The target is ribosomal silencing factor RsfS from a Planctomycetota bacterium. The site in question combines strands bearing hydrophobic and acidic side chains with neighbouring loops and a helical patch.

Target sequence: MAVLKPRELALHCARMIDDKGGLDLAVYQLPAKHAIFDYALVATGRSNRQVGAIVDEVLHFCKRHRIPHFPAEGESGWHLIDCYEVVVHALSQELRDFYRLERLWPDAKLLDISGELASLPRIEPKPEPKLEPAIASTPLDD

The starting design is a three-helix minibinder of 66 residues: MKEEIEEAMDEIFEILKELRNRGFSKIVITKVMLLVEEVQEMAEEGYPDEELMKVLEAILEELKKQ

Predicted complex (target, then binder):
């Protein structure tokens, strides 16, 4: 229920990557045809450790805000987290140059997110949601 | 033959979507997508459609075993 719209999720993931020092961050909006995801993010880590840390930062953001996601995966110089409509790839420079993931998305729109990140609202950590009875048993205080 | 190539690629992507939903590794899925992109690059380099289809059919056969 507390799912950000896909574009908003992509922007928040981009902020987390940027805060973690990810390099050459690219945010692609994918066309609906053939696409498994609505957005793909690709960032470079300066070391295999940072590659993992970038994805871990996104994972922690998703857990903190109860954003649906698959388990983070990867090893060495390529880590990934699948957040359903948004996928985040972090790669070492060597693997980024080798795979050139951008060629998977020739029709994608490369977003210019610098201005959008500056105006992106901070998301407060979500408290534990009330269970289904909360609506019936928690009347308005006013 | 071009339409058959497009249909094979469509089928591959549909299977990949199903595998993703079953928790199959997304890094492996991405590597399969890169193999499909290699087929597109082969087409741009002028490889015969028959060779392109052989590669796509091999990918499909392997995916259908999953």
């Amino acid at each position: 229920m507390a799912v950000l719209k896909p574009r908003e999720l992509a922007l928040h993931c981009a902020r987390m990557i940027d805060d973690k020092g990810g390099l050459d961050l690219a945010v692609y909006q994918l066309p609906a045809k053939h696409a498994i995801f609505d957005y793909a993010l690709v960032a470079t880590g300066r070391s295999n450790r940072q590659v993992g840390a970038i994805v871990d930062e996104v994972l922690h953001f998703c857990k903190r805000h109860r954003i649906p996601h698959f388990p983070a995966e990867g090893e060495s110089g390529w880590h990934l987290i699948d957040c359903y409509e948004v996928v985040v790839h972090a790669l070492s420079q060597e693997l980024r140059d080798f795979y050139r993931l951008e060629r998977l998305w020739p029709d994608a729109k490369l977003l210019d997110i610098s201005g959008e990140l500056a105006s992106l609202p901070r998301i407060e950590p979500k408290p534990e949601p009330k269970l289904e009875p909360a609506i019936a048993s928690t009347p308005l205080d006013d | 033959m071009k339409e058959e190539i497009e249909e094979a690629m469509d089928e591959i992507f549909e299977i990949l979507k199903e595998l993703r939903n079953r928790g199959f590794s997304k890094i492996v899925i991405t590597k399969v997508m890169l193999l499909v992109e290699e087929v597109q690059e082969m087409a741009e380099e002028g490889y015969p459609d028959e060779e392109l289809m052989k590669v796509l059919e091999a990918i499909l056969e392997e995916l259908k075993k999953q």

All structures and outcomes here come from computational prediction, not measurement. Each step edits the current lead, meaning the best binder so far.

## Step 1: Positions 10, 23 and 29

Q: Binder Asp10 hydrogen-bonds to target His34, while Gly23 and Ile29 graze target Phe70 and Ile36, respectively. What does p.Asp10Thr/p.Gly23Ile/p.Ile29Trp do to affinity?

A: Predicted affinity decreases. Trp29 rests against target Ile36, but Thr10 and Ile23 find no steady partner. The lost hydrogen bond may outweigh the added packing.

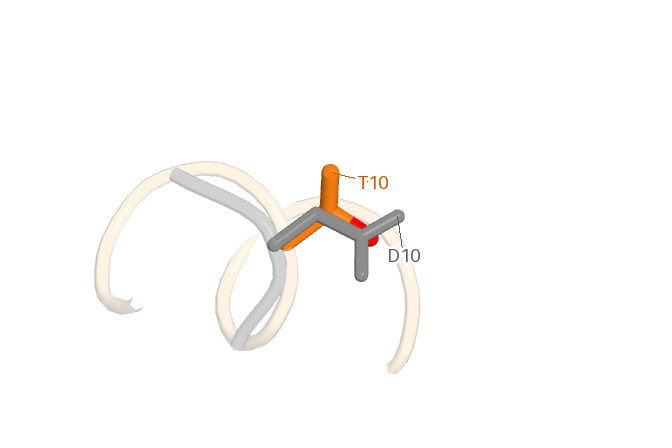
The p.Asp10Thr edit, old binder overlaid on the new pose, with the old side chain gray and the new orange; target residues, otherwise blue, are too distant to draw. In every panel, a dashed line is a polar contact in that particular model; some don't hold up in repeat predictions, and the text doesn't count them.

## Step 2: Positions 23, 27 and 30

Q: Beyond loop residue Gly23, in the binder's second helix, Ile27 touches target Glu73, Trp78 and Leu80, and Thr30 touches target Trp78 and His89. How does p.Gly23Met/p.Ile27Thr/p.Thr30Trp compare with the current lead?

A: It probably underperforms by a wide margin. The binder cannot be placed reliably, so contacts offer no explanation. Tryptophan may simply be too large here.

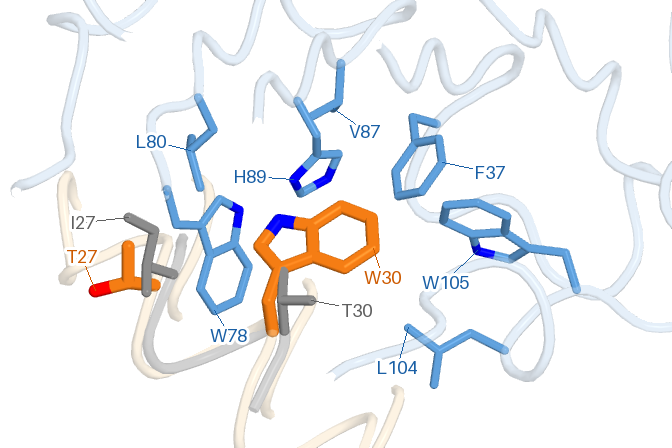
The p.Thr30Trp/p.Ile27Thr edits near target Trp78, Leu80 and His89.

## Step 3: Positions 9, 20 and 27

Q: In the first helix, Met9 has no steady target contact, while Arg20 meets target Ile36, Phe37 and Tyr84 and salt-bridges Asp82. Ile27 lies against the target's strands. Would p.Met9Val/p.Arg20His/p.Ile27Met disrupt binding?

A: No, predicted binding improves, and this becomes the current lead. Val9 stays unengaged, His20 keeps only target Ile36, and Met27 retains isoleucine's partners. Binder Leu34 gains target Trp78, though other contacts lapse. Flexible methionine may fit better, but the contacts don't clearly explain the gain.

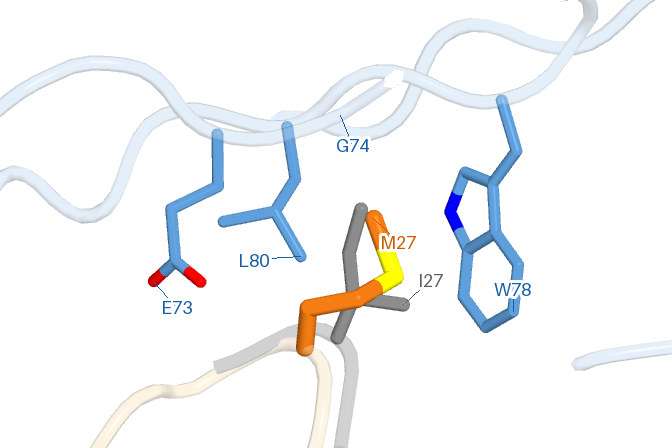
The p.Ile27Met edit near target Glu73, Trp78 and Leu80.

## Step 4: Position 26

Q: Early in the second helix, Lys26 touches target Leu80 and salt-bridges Asp82. True or false: p.Lys26Thr would outperform the current lead?

A: True, it is predicted to, and the edit is kept. Thr26 holds the same partners, now hydrogen-bonding to target Asp82. Binder His20 also bonds to Asp82 and reaches target Phe37, so the shorter side chain may be making room.

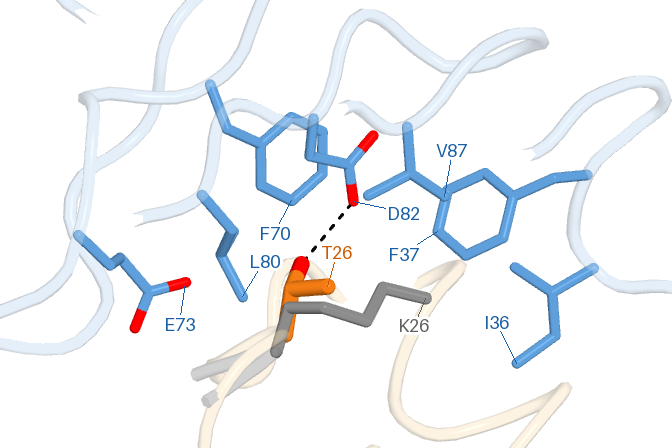
The p.Lys26Thr edit near target Glu73, Leu80 and Asp82.

## Step 5: Positions 20, 26 and 27

Q: Binder His20 and Thr26 share target Asp82, and Met27 covers target Trp78 and Leu80. Is binding preserved in p.His20Lys/p.Thr26Ser/p.Met27Lys?

A: No, predicted binding is reduced. Lys20 salt-bridges target Asp82, but Ser26 loses Leu80, and Lys27 brings a charge against Trp78 and Leu80. Poorer hydrophobic packing is a plausible cause.

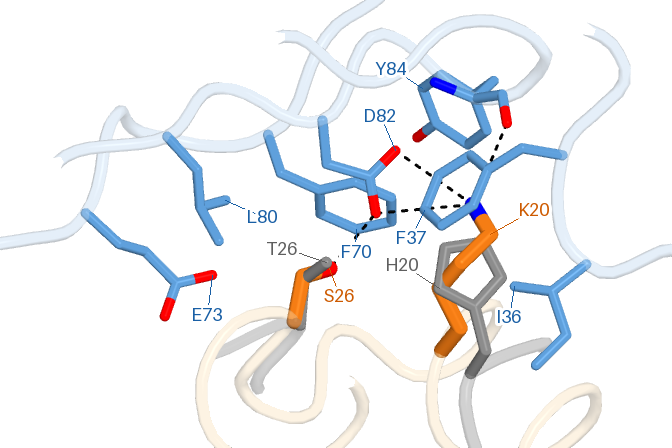
The p.His20Lys/p.Thr26Ser edits near target Leu80, Asp82 and Tyr84.

## Step 6: Position 33

Q: Midway along the second helix, Met33 touches target Leu104. Does p.Met33Phe bind less well than the current lead?

A: No, it is predicted to bind about as well, and ties are not carried forward. Phe33 adds target Ile36, apparently to little benefit.

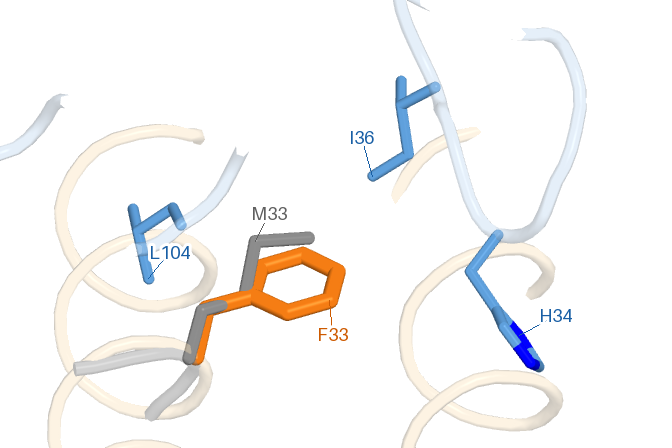
The p.Met33Phe edit near target Ile36 and Leu104.

## Step 7: Positions 3, 27 and 37

Q: Binder Glu3 lacks a steady partner, Met27 covers the target's strands, and Glu37 leans on target Arg103. What does p.Glu3Arg/p.Met27Leu/p.Glu37Gln do to affinity?

A: No discernible effect is predicted. Arg3 stays free and Gln37 keeps its partner. Leu27 adds target Glu75, which also salt-bridges binder Lys31. Leucine seems an adequate hydrophobic substitute.

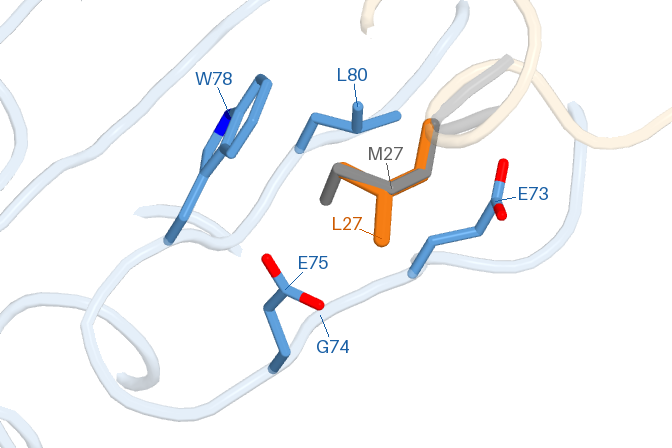
The p.Met27Leu edit near target Glu75, Trp78 and Leu80.

## Step 8: Positions 13, 37 and 60

Q: Phe13 in the first helix and Leu60 in the third have no steady target contact, while Glu37 touches target Arg103. How does p.Phe13Tyr/p.Glu37Gln/p.Leu60Ile compare with the current lead?

A: It probably outperforms it, and all three edits are kept. Tyr13 meets target His34, Gln37 stays on Arg103, and Ile60 remains off the interface. The new ring contact may help, but no edit is isolated.

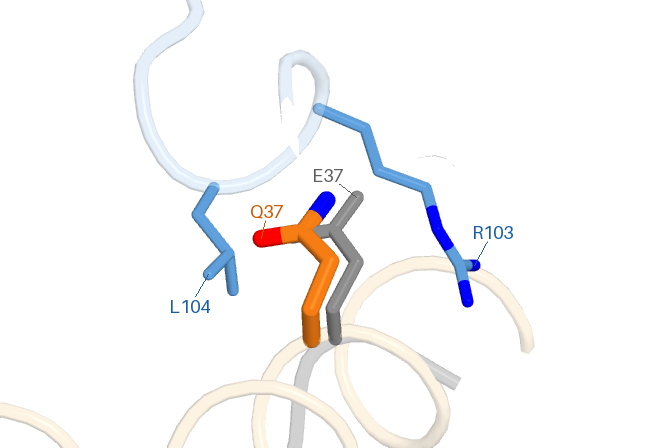
The p.Glu37Gln edit near target Arg103 and Leu104.

## Step 9: Positions 13, 17 and 20

Q: Binder Tyr13 and Lys17 touch target His34, and His20 meets target Ile36, Phe37, Phe70 and Asp82. Would p.Tyr13His/p.Lys17Tyr/p.His20Ser disrupt binding?

A: Yes, predicted binding weakens. Tyr17 finds target Ile36, but His13 disengages, Ser20 hardly reaches the target, and binder Asp10 loses its hydrogen bond. The first helix likely loosens its grip.

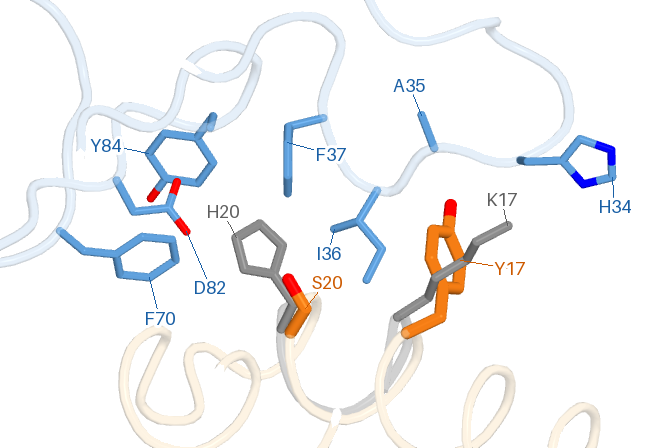
The p.His20Ser/p.Lys17Tyr edits near target His34, Ile36 and Asp82.

## Step 10: Positions 17, 26 and 27

Q: Binder Lys17 touches target His34, while Thr26 and Met27 share target Glu73 and Leu80. True or false: p.Lys17Leu/p.Thr26His/p.Met27Tyr would outperform the current lead?

A: False, it is predicted to do far worse. Leu17 shifts to target Ile36 and both new rings add contacts, yet binder Asp10 and Tyr13 lose target His34. The extra bulk may displace the first helix.

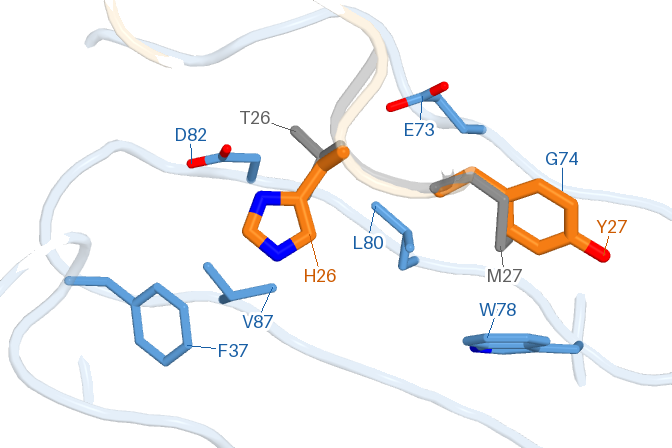
The p.Thr26His/p.Met27Tyr edits near target Phe37, Trp78 and Asp82.

## Step 11: Positions 16, 27 and 57

Q: Binder Leu16 grazes target Ile36, Met27 covers target Trp78 and Leu80, and Glu57 is off the interface. Is binding preserved in p.Leu16Phe/p.Met27Phe/p.Glu57Gln?

A: Yes, predicted binding is essentially preserved. Phe16 and Gln57 gain no partners, while Phe27 extends to target Gly74 and Glu75. A nonpolar ring appears acceptable here.

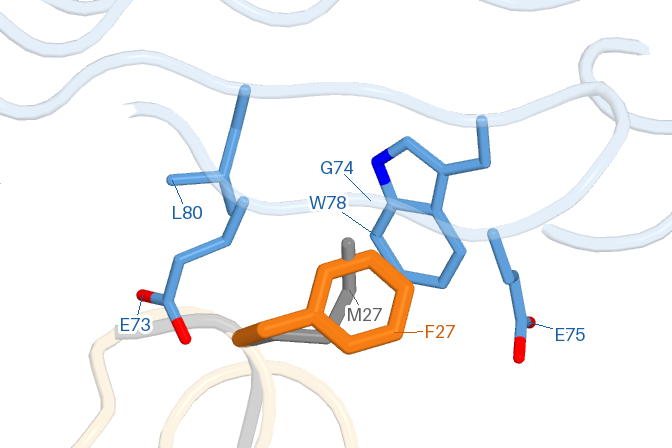
The p.Met27Phe edit near target Gly74, Glu75 and Trp78.

## Step 12: Positions 27, 33 and 41

Q: Along the second helix, Met27 covers the target's strands, Met33 touches target Leu104, and Glu41 salt-bridges target Arg103. Does p.Met27Asn/p.Met33Leu/p.Glu41Trp bind less well?

A: Yes, it is predicted to. Leu33 keeps its partner, but Asn27 retains only a backbone hydrogen bond to target Glu73, and Trp41 disengages. Lost packing, the lost salt bridge or both could be responsible.

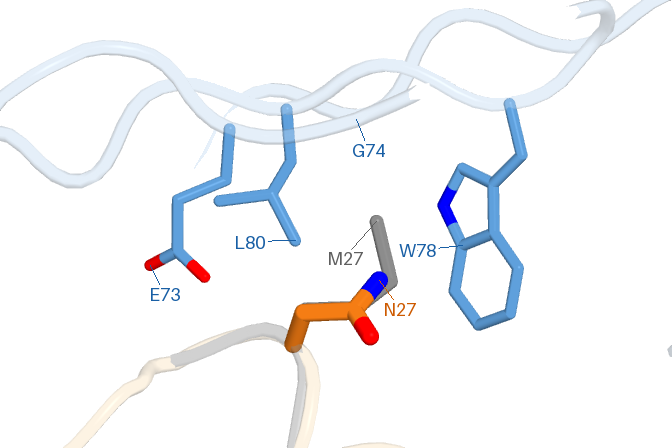
The p.Met27Asn edit near target Glu73, Trp78 and Leu80.

## Step 13: Positions 13, 20 and 34

Q: Binder Tyr13 and His20 hold the target's loops, while Leu34 nestles among target Trp78, Tyr99, Leu101 and Leu104. What does p.Tyr13Ser/p.His20Lys/p.Leu34Ile do to affinity?

A: Predicted affinity decreases. Ile34 keeps those partners, but Ser13 and binder Asp10 lose target His34. Lys20 salt-bridges target Asp82 while giving up Phe37 and Phe70. The cost probably lies in the first helix.

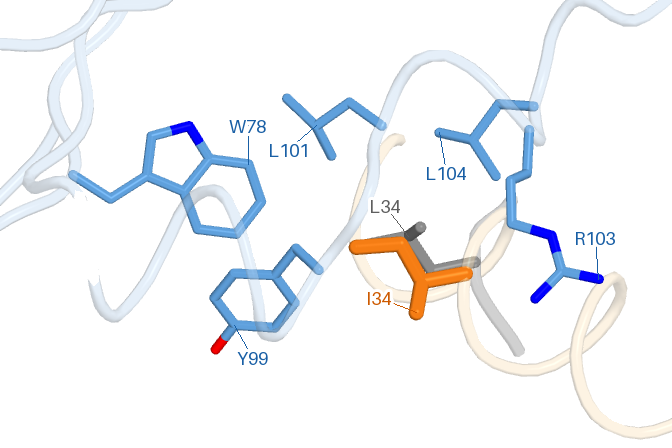
The p.Leu34Ile edit near target Trp78, Tyr99, Leu101 and Leu104.

## Step 14: Positions 10, 16 and 33

Q: Binder Asp10 bonds to target His34, Leu16 brushes target Ile36, and Met33 touches target Leu104. How does p.Asp10Thr/p.Leu16Ser/p.Met33Ile compare with the current lead?

A: It probably underperforms badly. Ile33 keeps its contact, while Thr10 and Ser16 have no steady ones. The missing hydrogen bond may matter, and serine may also destabilize the helix.

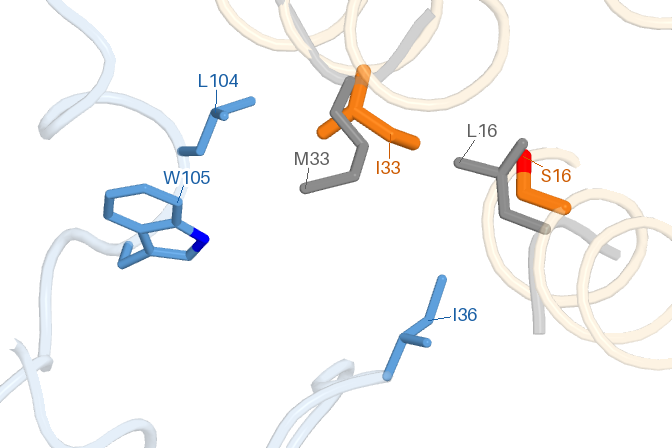
The p.Met33Ile/p.Leu16Ser edits near target Ile36, Leu104 and Trp105.

## Step 15: Positions 33, 38 and 64

Q: Binder Met33 touches target Leu104, Glu38 salt-bridges target Arg103, and Lys64 is off the interface. Would p.Met33Ala/p.Glu38Asp/p.Lys64Arg disrupt binding?

A: No, predicted binding looks undisturbed. Ala33 and Asp38 maintain those interactions and Arg64 stays free, suggesting that shorter side chains suffice at 33 and 38.

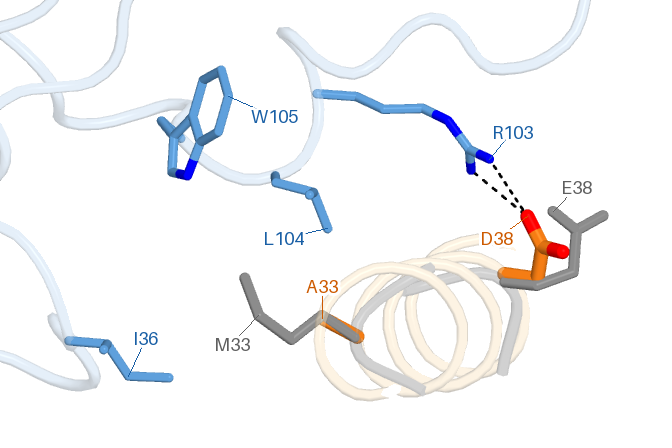
The p.Met33Ala/p.Glu38Asp edits near target Arg103 and Leu104.

## Step 16: Positions 13, 38 and 41

Q: Binder Tyr13 touches target His34, while Glu38 and Glu41 salt-bridge target Arg103. True or false: p.Tyr13Phe/p.Glu38Ser/p.Glu41Lys would outperform the current lead?

A: False, a tie is predicted. Phe13 keeps its partner and Lys41 disengages. Binder Ser38 and Gln37 hydrogen-bond to target Arg103, perhaps compensating for the lost salt bridges.

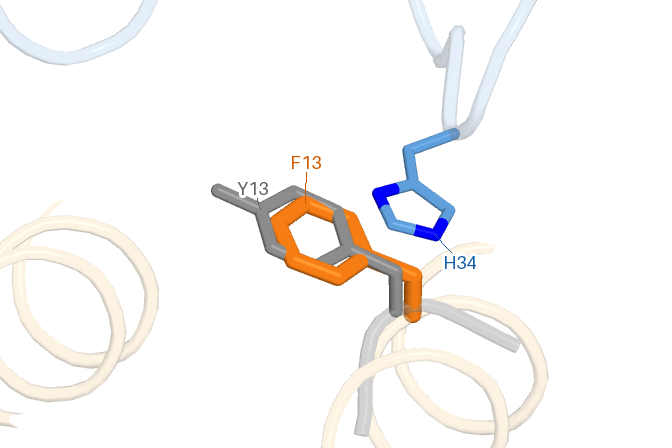
The p.Tyr13Phe edit near target His34.

## What this target wants

The best design carries the edits from steps 3, 4 and 8. It has a confidently modelled interface and is predicted to bind far better than the start.

Final sequence: MKEEIEEAVDEIYEILKELHNRGFSTMVITKVMLLVQEVQEMAEEGYPDEELMKVLEAIIEELKKQ

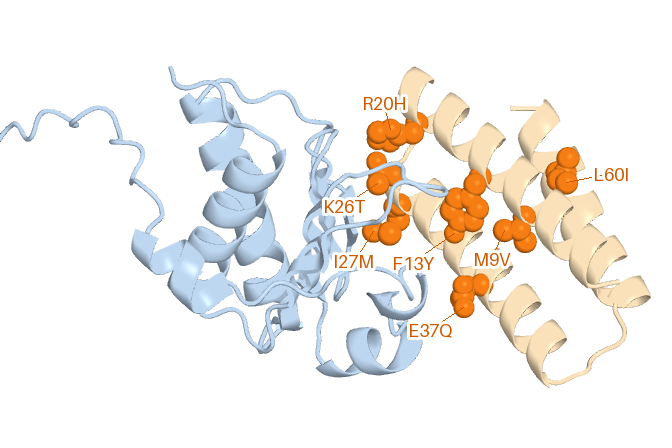
The final complex, target pale blue and binder pale orange, with side chains changed from the start as orange spheres.

At the target's strands, the predictions favor threonine at binder position 26, which can both touch target Leu80 and hydrogen-bond to Asp82. Position 27 suits nonpolar methionine, leucine or phenylalanine against target Trp78 and Leu80, and the backbone at both positions bonds to target Glu73. Binder Thr30 and Leu34 extend the packing around target Trp78.

Along the first helix, they favor Asp10 and an aromatic residue at 13 facing target His34, with His20 linking the target's loops to its Asp82. Near target Arg103, acidic or neutral polar partners both seem to serve, and binder position 33 accepts nonpolar side chains from alanine to phenylalanine.

The predictions disfavor polar or charged residues at 27, bulky rings at 26 or 30, serine at 16, lysine or serine at 20, and losing the Asp10 hydrogen bond. These cautions come from combined edits, so each remains an inference.